# Minibinder design against a Sphingomonadales toprim domain-containing protein

The target was a toprim domain-containing protein from Sphingomonadales.

Target sequence: MFSPAEGRLGLAEGIESAMSAYALTGIPTWATLGNERFGLVAIPESVSDLHLFVDHDSGGDPAAERGRDSYLREGRLIQVRRPNSRGTDWNDELQSWLRRKACR

Starting binder: SDEILELYMKLYRLYKKFKDAIASPDSKAEDAEKLLDEFTRVLNEFVEKGLSPPSVKDDIVEIFKEDIEALKAQ

Backbone model:
């Protein structure tokens, strides 16, 4: 049976952002396939360390707030993760990281 | 790992092709159905590898089936 309940799970809006979050952090990450679905996708009760990978823009802040509110649970850590630069998404963050690695 | 990243890339490409097919009035439902079949197979691999729960997979697939039915109704 699938169990991200080894305690860590990420949540991102799109598949590309979920892929990028996984590539950067190693945390298995689900895609909601819509900003409005942040806070609505059911998170298993066994998830103790939830990472909300939101874009660093006006759409990401409301999604983060919905996620914090909806997924609040005793014993669960909820962390909001944003790309470093304002106006960017998680794929932008991955591409920036790859460019830095290429300069090695 | 490269295998998991390749799986994400494959799923993303299929997702984009499916959404493009659904958005185009000239698209055939048969083509969208083939894309959904491929997408579902890749998403099953996600579930097997712990990258998506079965319930989220089932929800997404059902939504996309509804999109195809809407395309057929045009």
């Amino acid at each position: 049976m699938f169990s991200p309940a080894e305690g860590r799970l990420g949540l991102a809006e799109g598949i590309e952002s979920a892929m990028s979050a996984y590539a950067l952090t190693g945390i298995p990450t689900w895609a909601t396939l819509g900003n409005e679905r942040f806070g609505l996708v059911a998170i298993p009760e066994s998830v103790s360390d939830l990472h909300l990978f939101v874009d660093h823009d006006s759409g990401g802040d409301p999604a983060a707030e919905r996620g914090r509110d909806s997924y609040l649970r005793e014993g669960r850590l909820i962390q909001v993760r944003r790309p470093n630069s304002r106006g960017t998404d998680w794929n932008d963050e991955l591409q920036s990281w790859l460019r830095r690695k290429a300069c090695r | 790992s490269d295998e998991i990243l390749e799986l994400y890339m494959k799923l993303y490409r299929l997702y984009k092709k499916f959404k493009d097919a659904i958005a185009s009035p000239d698209s055939k439902a048969e083509d969208a159905e083939k894309l959904l079949d491929e997408f579902t197979r890749v998403l099953n691999e996600f579930v097997e590898k712990g990258l998506s729960p079965p319930s989220v997979k089932d929800d997404i697939v059902e939504i996309f089936k509804e999109d195809i039915e809407a395309l057929k109704a045009q």

All structures and binding outcomes here are computer predictions, not measurements.

## Helix 1 and the surrounding positions

Step 1. Given L11A/I63D, the starting binder was predicted to bind better. In binder helix 1, Leu11 had packed against target Ile15, which the smaller alanine only grazed. In helix 3, Ile63 had brushed target Arg37, whereas aspartate formed a salt bridge with it. That charge pairing was a plausible source of the gain, though neither edit was tested alone. This design became the template for the next edits.

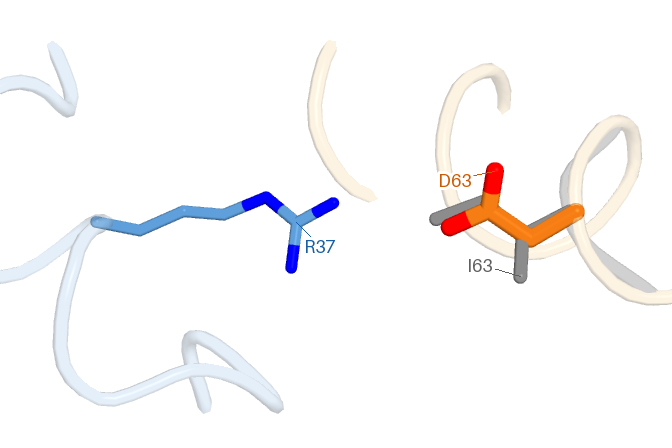
I63D beside target Arg37, with the old binder laid onto the new pose, the old side chain gray, the new one orange and target residues blue. Each close-up shows one of several predicted models, with close polar atoms joined by dashes; the text follows the consensus of the predictions, so the two can differ.

Step 2. L5F/S52G weakened predicted binding. Binder Leu5 in helix 1 had rested on target Tyr22, and Ser52 in the loop before helix 3 had lightly touched target Trp30. The variant could not be placed reliably, so its contacts were unknown. Phenylalanine may have been too bulky, or glycine may have loosened the loop. The template stayed.

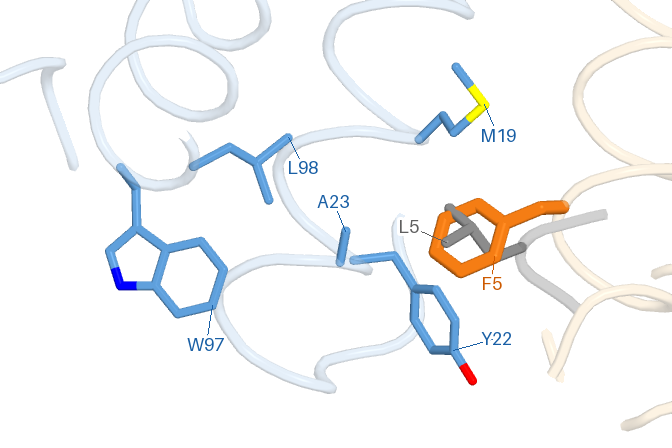
L5F with target Met19, Tyr22, Ala23, Trp97 and Leu98.

Step 3. M9S/Y12F/L51E/D59E left the binder, by prediction, far less potent than the template. Binder Met9 had packed on target Met19, Tyr12 on target Ile15 and Glu16, and loop residue Leu51 on target Pro28, while Asp59 had no stable partner. No dependable pose emerged, and the set was dropped. Making two nonpolar contact residues polar could have been costly, but no single edit could be blamed.

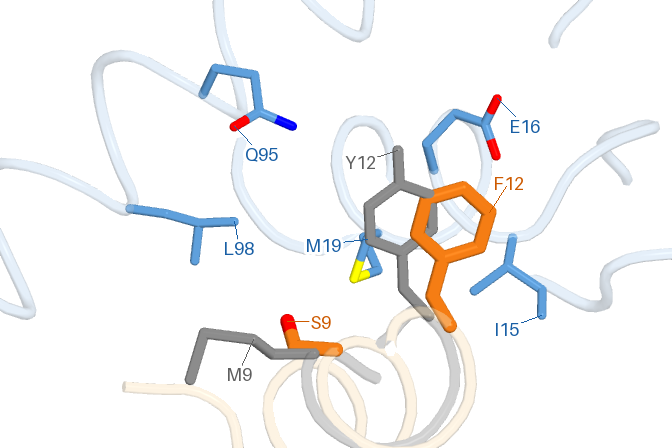
Y12F and M9S laid onto the template's pose, with target Ile15, Glu16, Met19, Gln95 and Leu98.

Step 4. Y8W/Y12F/Y15H/V56A, mostly in helix 1, greatly weakened modelled binding and was discarded. Binder Tyr8 had packed against target Ala18, Met19 and Tyr22 and hydrogen-bonded to the backbone of Thr29. Binder Tyr15 had covered target Ile15 and Leu33, and Val56 had met target Val41. The new placement was uncertain. Tryptophan may have been unable to reproduce Tyr8's fit and hydrogen bond, though the other edits, including the lost hydroxyl at 12, confounded that reading.

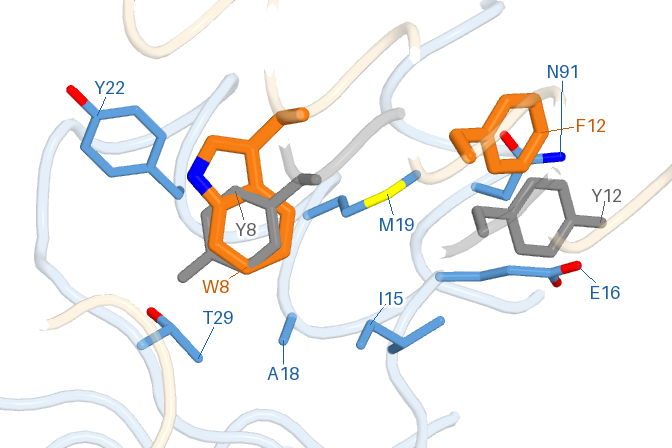
Y8W and Y12F with target Ile15, Glu16, Ala18, Met19, Tyr22, Thr29 and Asn91.

Step 5. Against the target, Y15W/P53W made for a much worse predicted binder. Binder Tyr15 had lain over target Ile15 and Leu33, while Pro53 in the loop had no lasting contact. With no trustworthy pose to inspect, crowding by one or both large indole rings was only a guess. Neither edit was kept.

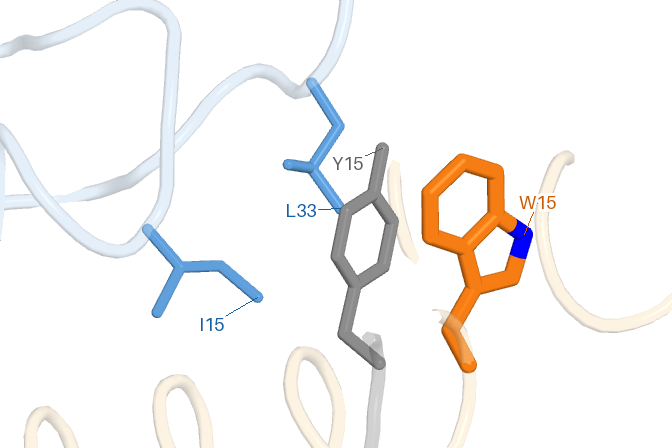
Y15W laid onto the template's pose, with target Ile15 and Leu33.

Step 6. With Y8M/Y12K/Y15W/G50M, the binder was expected to bind far worse. The set replaced all three tyrosines on the contact face of helix 1, along with binder Gly50, which had skimmed target Phe2. The complex was too uncertain to read, but methionine lacked the hydroxyl with which Tyr8 could bond to the target's Thr29 backbone, one of several possible causes. The template was retained.

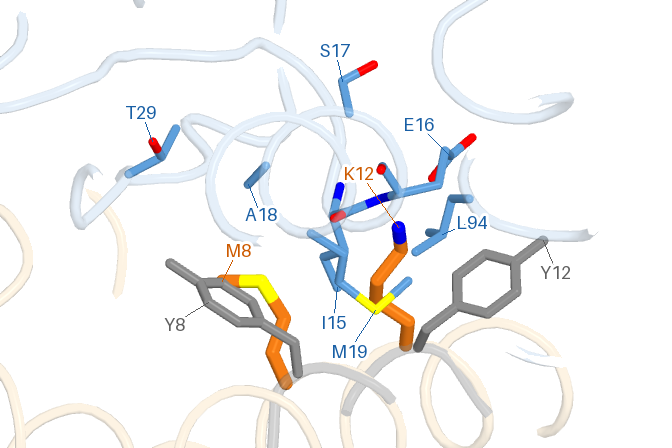
Y8M and Y12K laid onto the template's pose, with target Ile15, Glu16, Ser17, Ala18, Met19, Thr29 and Leu94.

Step 7. I4N sharply weakened predicted binding and was rejected. Binder Ile4, near the start of helix 1, had packed against target Tyr22, and with asparagine no reliable pose remained. As a lone edit, it suggested that the aromatic ring needed a nonpolar partner, although asparagine's weak preference for helices may also have counted.

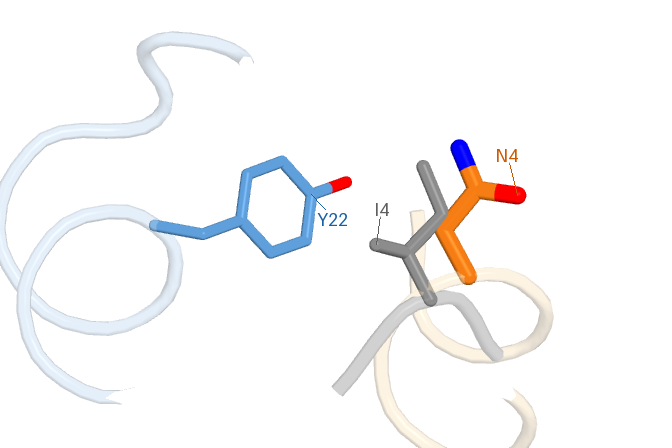
I4N beside target Tyr22.

## The loop before helix 3

Step 8. S52E appeared in the prediction to render the binder much less potent. Binder Ser52 had made only glancing contact with target Trp30, too little to explain the loss, and the variant's position was unresolved. A longer, charged side chain may have fitted poorly there or disturbed the loop. Serine stayed.

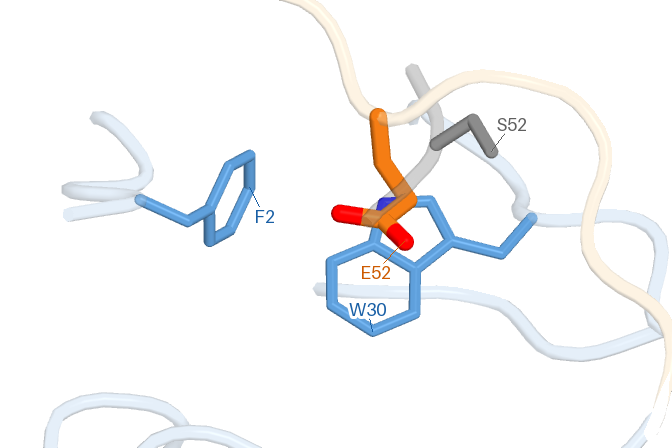
S52E laid onto the template's pose, with target Phe2 and Trp30.

Step 9. P53S, in the same loop, greatly strengthened predicted binding. Binder Pro53 had held no steady contact in the template, whereas serine packed against Trp30 on a target strand. Elsewhere, binder Ala11 now packed on target Ile15, and binder Asp63 came near the like charge of target Glu36. Removing proline's backbone constraint may have let a small residue settle against the indole and reseat the binder. This became the template.

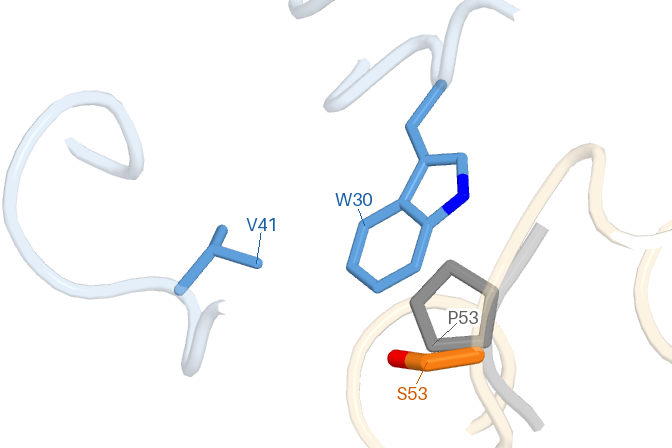
P53S with target Trp30 and Val41.

## Helix 3 and its neighbors

Step 10. I4M/D59V/I60F/D63Q made for a far poorer binder in the model and was set aside. Binder Ile4 had met target Tyr22, Ile60 had packed on target Thr32 and Leu33, and both aspartates had engaged target Arg37, Asp63 through its salt bridge. No credible pose was found. Removing two negative charges beside the arginine, or enlarging residue 60, might have been responsible.

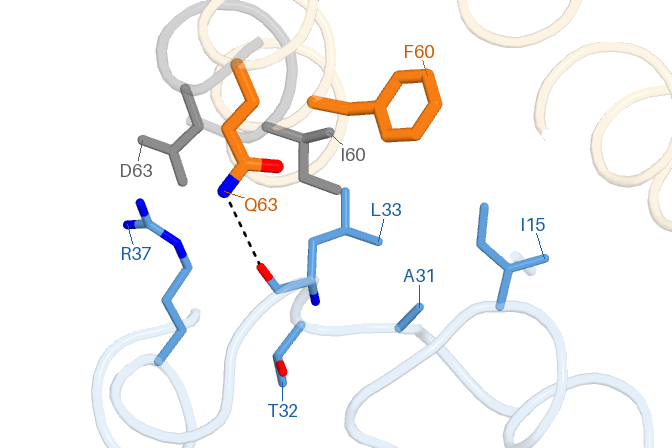
I60F and D63Q with target Ile15, Ala31, Thr32, Leu33 and Arg37.

Step 11. Given F64Y, the binder was predicted to bind much worse. Both rings only brushed target Leu33, so the local contact did not explain the drop. Farther off, binder Tyr12 lost its packing on target Ile15, and binder Val56 lost target Trp30. The added hydroxyl may have disturbed how the binder's helices sat together. Phenylalanine was kept.

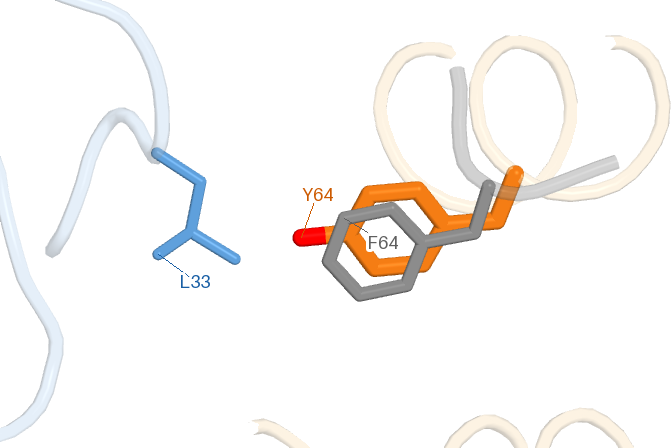
F64Y beside target Leu33.

Step 12. I60V/F64Y also weakened computed binding heavily. Valine shortened the binder side chain that had packed on target Thr32 and Leu33, next to Phe64's slight contact with Leu33. The pose was indeterminate, and since F64Y had been damaging alone, little could be learned about valine. The template was unchanged.

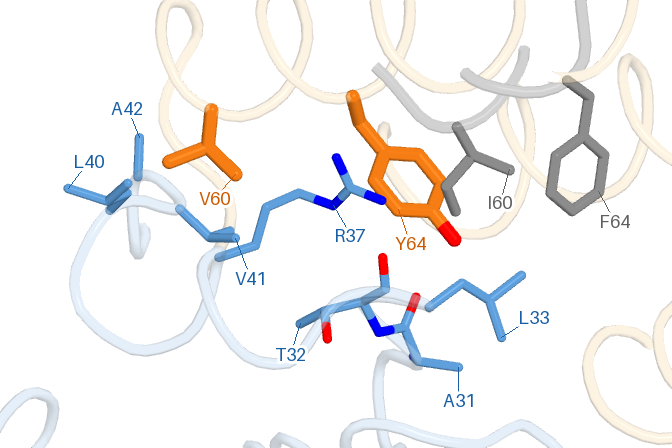
I60V and F64Y laid onto the template's pose, with target Ala31, Thr32, Leu33, Arg37, Leu40, Val41 and Ala42.

Step 13. Y15I/D63N left the binder with far lower expected potency and was dropped. The pair removed the binder's ring over target Ile15 and Leu33 and the charge that had paired with target Arg37. Without a dependable pose, either loss could have mattered. Neutral asparagine would have eased any repulsion from target Glu36, but that evidently did not rescue the pair.

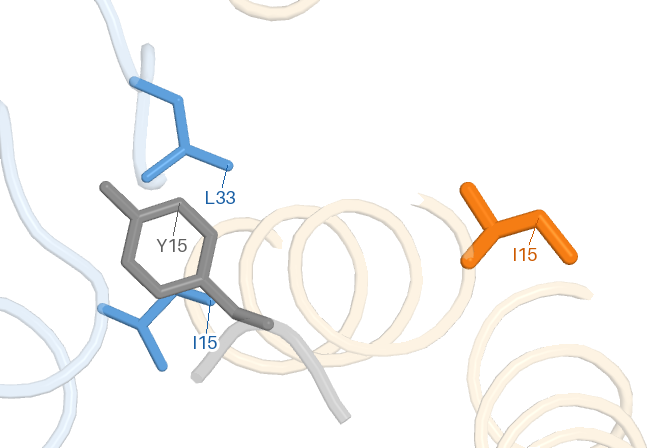
Y15I laid onto the template's pose, with target Ile15 and Leu33.

Step 14. E48D/D63I, spanning helices 2 and 3, severely weakened modelled binding and was not adopted. Binder Glu48 had only grazed target Met1 and Phe2, while isoleucine at 63 could not maintain the salt bridge to target Arg37. The placement was again unreliable. Every variant that gave up Asp63 had fared badly, which pointed to its charge, though each had carried other edits.

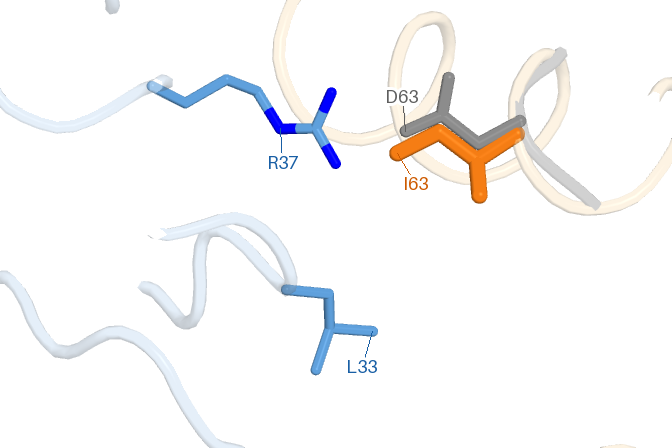
D63I laid onto the template's pose, with target Leu33 and Arg37.

## The contact face and its margins

Step 15. Against the target, Y12G/Y15H/K16R/V56L made for a better predicted binder. Binder Tyr12 had packed on target Ile15, Glu16 and Met19, whereas glycine hardly reached Ile15. Binder His15 preserved tyrosine's contacts with target Ile15 and Leu33, and Arg16 lightly touched target Glu16, where lysine had lacked a steady partner. Binder Leu56 kept valine's partners, target Trp30 and Val41, perhaps filling the space more fully.

No edit could take sole credit, but Tyr12 proved dispensable in this setting. Histidine was also tolerated at 15, suggesting that step 4 had suffered from its other edits. All four edits entered the template.

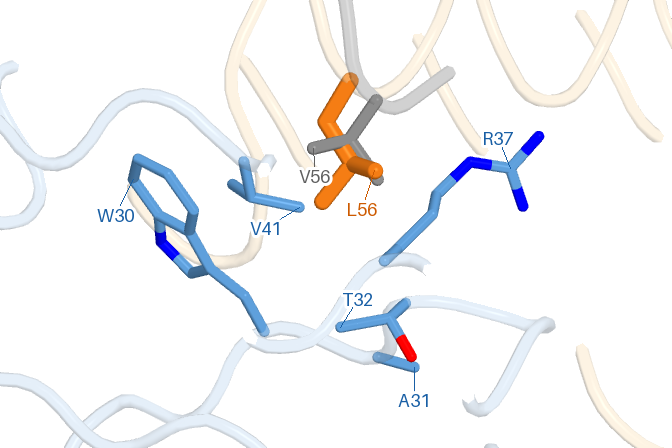
V56L with target Trp30, Ala31, Thr32, Arg37 and Val41.

Step 16. With K72R, the binder was predicted to bind about as before. Neither lysine nor arginine, near the end of binder helix 3, made a stable target contact, consistent with a swap that preserved charge away from the interface. The template kept lysine.

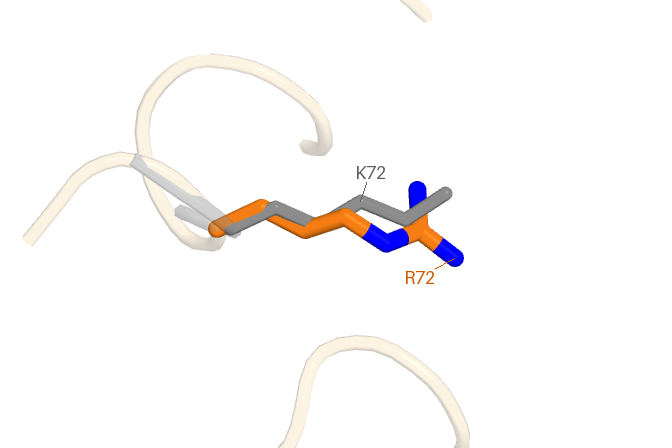
K72R, with no target residue close enough to be drawn.

Step 17. I4M/L51F had little effect on predicted binding. Binder Met4 packed on target Tyr22 as isoleucine had. Binder Phe51 retained leucine's contact with target Pro28 and also reached Tyr22, while binder Met9 gained packing on target Met19. Both edited sites seemed to accept another hydrophobic residue, but the added contacts brought no clear benefit, and the pair was not carried forward.

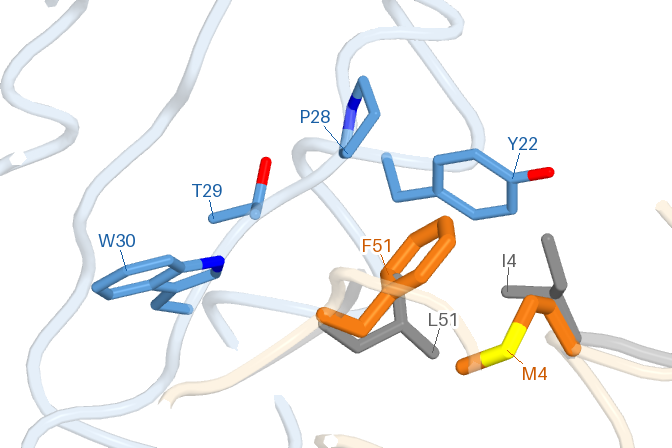
L51F and I4M with target Tyr22, Pro28, Thr29 and Trp30.

## What the target wants

The best design was the template from step 15, carrying L11A/Y12G/Y15H/K16R/P53S/V56L/I63D. It had a confidently modelled interface and was predicted to bind far better than the start.

Final binder: SDEILELYMKAGRLHRKFKDAIASPDSKAEDAEKLLDEFTRVLNEFVEKGLSSPSLKDDIVEDFKEDIEALKAQ

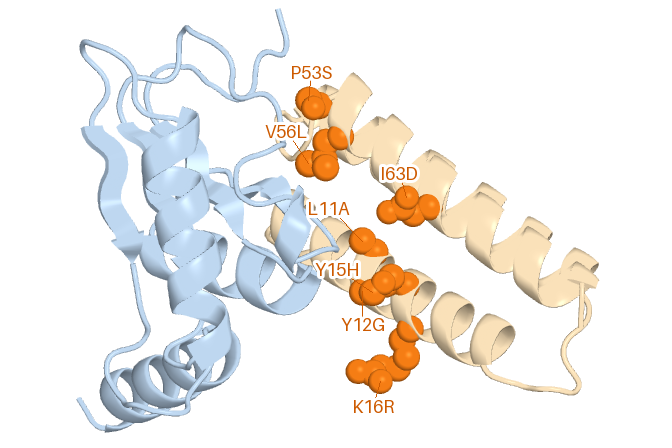
The final complex, with the target pale blue, the binder pale orange and side chains that differ from the start as orange spheres.

Along helix 1, the predictions favored nonpolar binder residues at 4 and 5 against target Tyr22. They also favored keeping binder Tyr8, which packed on target Ala18, Met19 and Tyr22 and bonded to the Thr29 backbone, although it was never varied alone. Target Ile15 and Leu33 were covered by binder Ala11, His15, Phe39 and Ile60. A modest ring, tyrosine or histidine, suited binder position 15, while 12 could do without a side chain.

Around target Trp30, the favored binder had serines at 52 and 53, a backbone hydrogen bond from Gly50, and an aliphatic residue at 56 that also reached target Val41. Leucine or phenylalanine at binder position 51 covered target Pro28. Target Arg37 appeared to want an acidic partner, supplied by binder Asp63 despite nearby target Glu36, with a backbone hydrogen bond involving binder Asp59 alongside.

The clearest binder residues to avoid, each predicted to be much worse in a single-edit comparison, were asparagine at 4, glutamate at 52, proline at 53 and tyrosine at 64. On less direct evidence from combined edits, the predictions also disfavored replacing Tyr8, placing tryptophan at 15 or 53, and removing the negative charge at 63.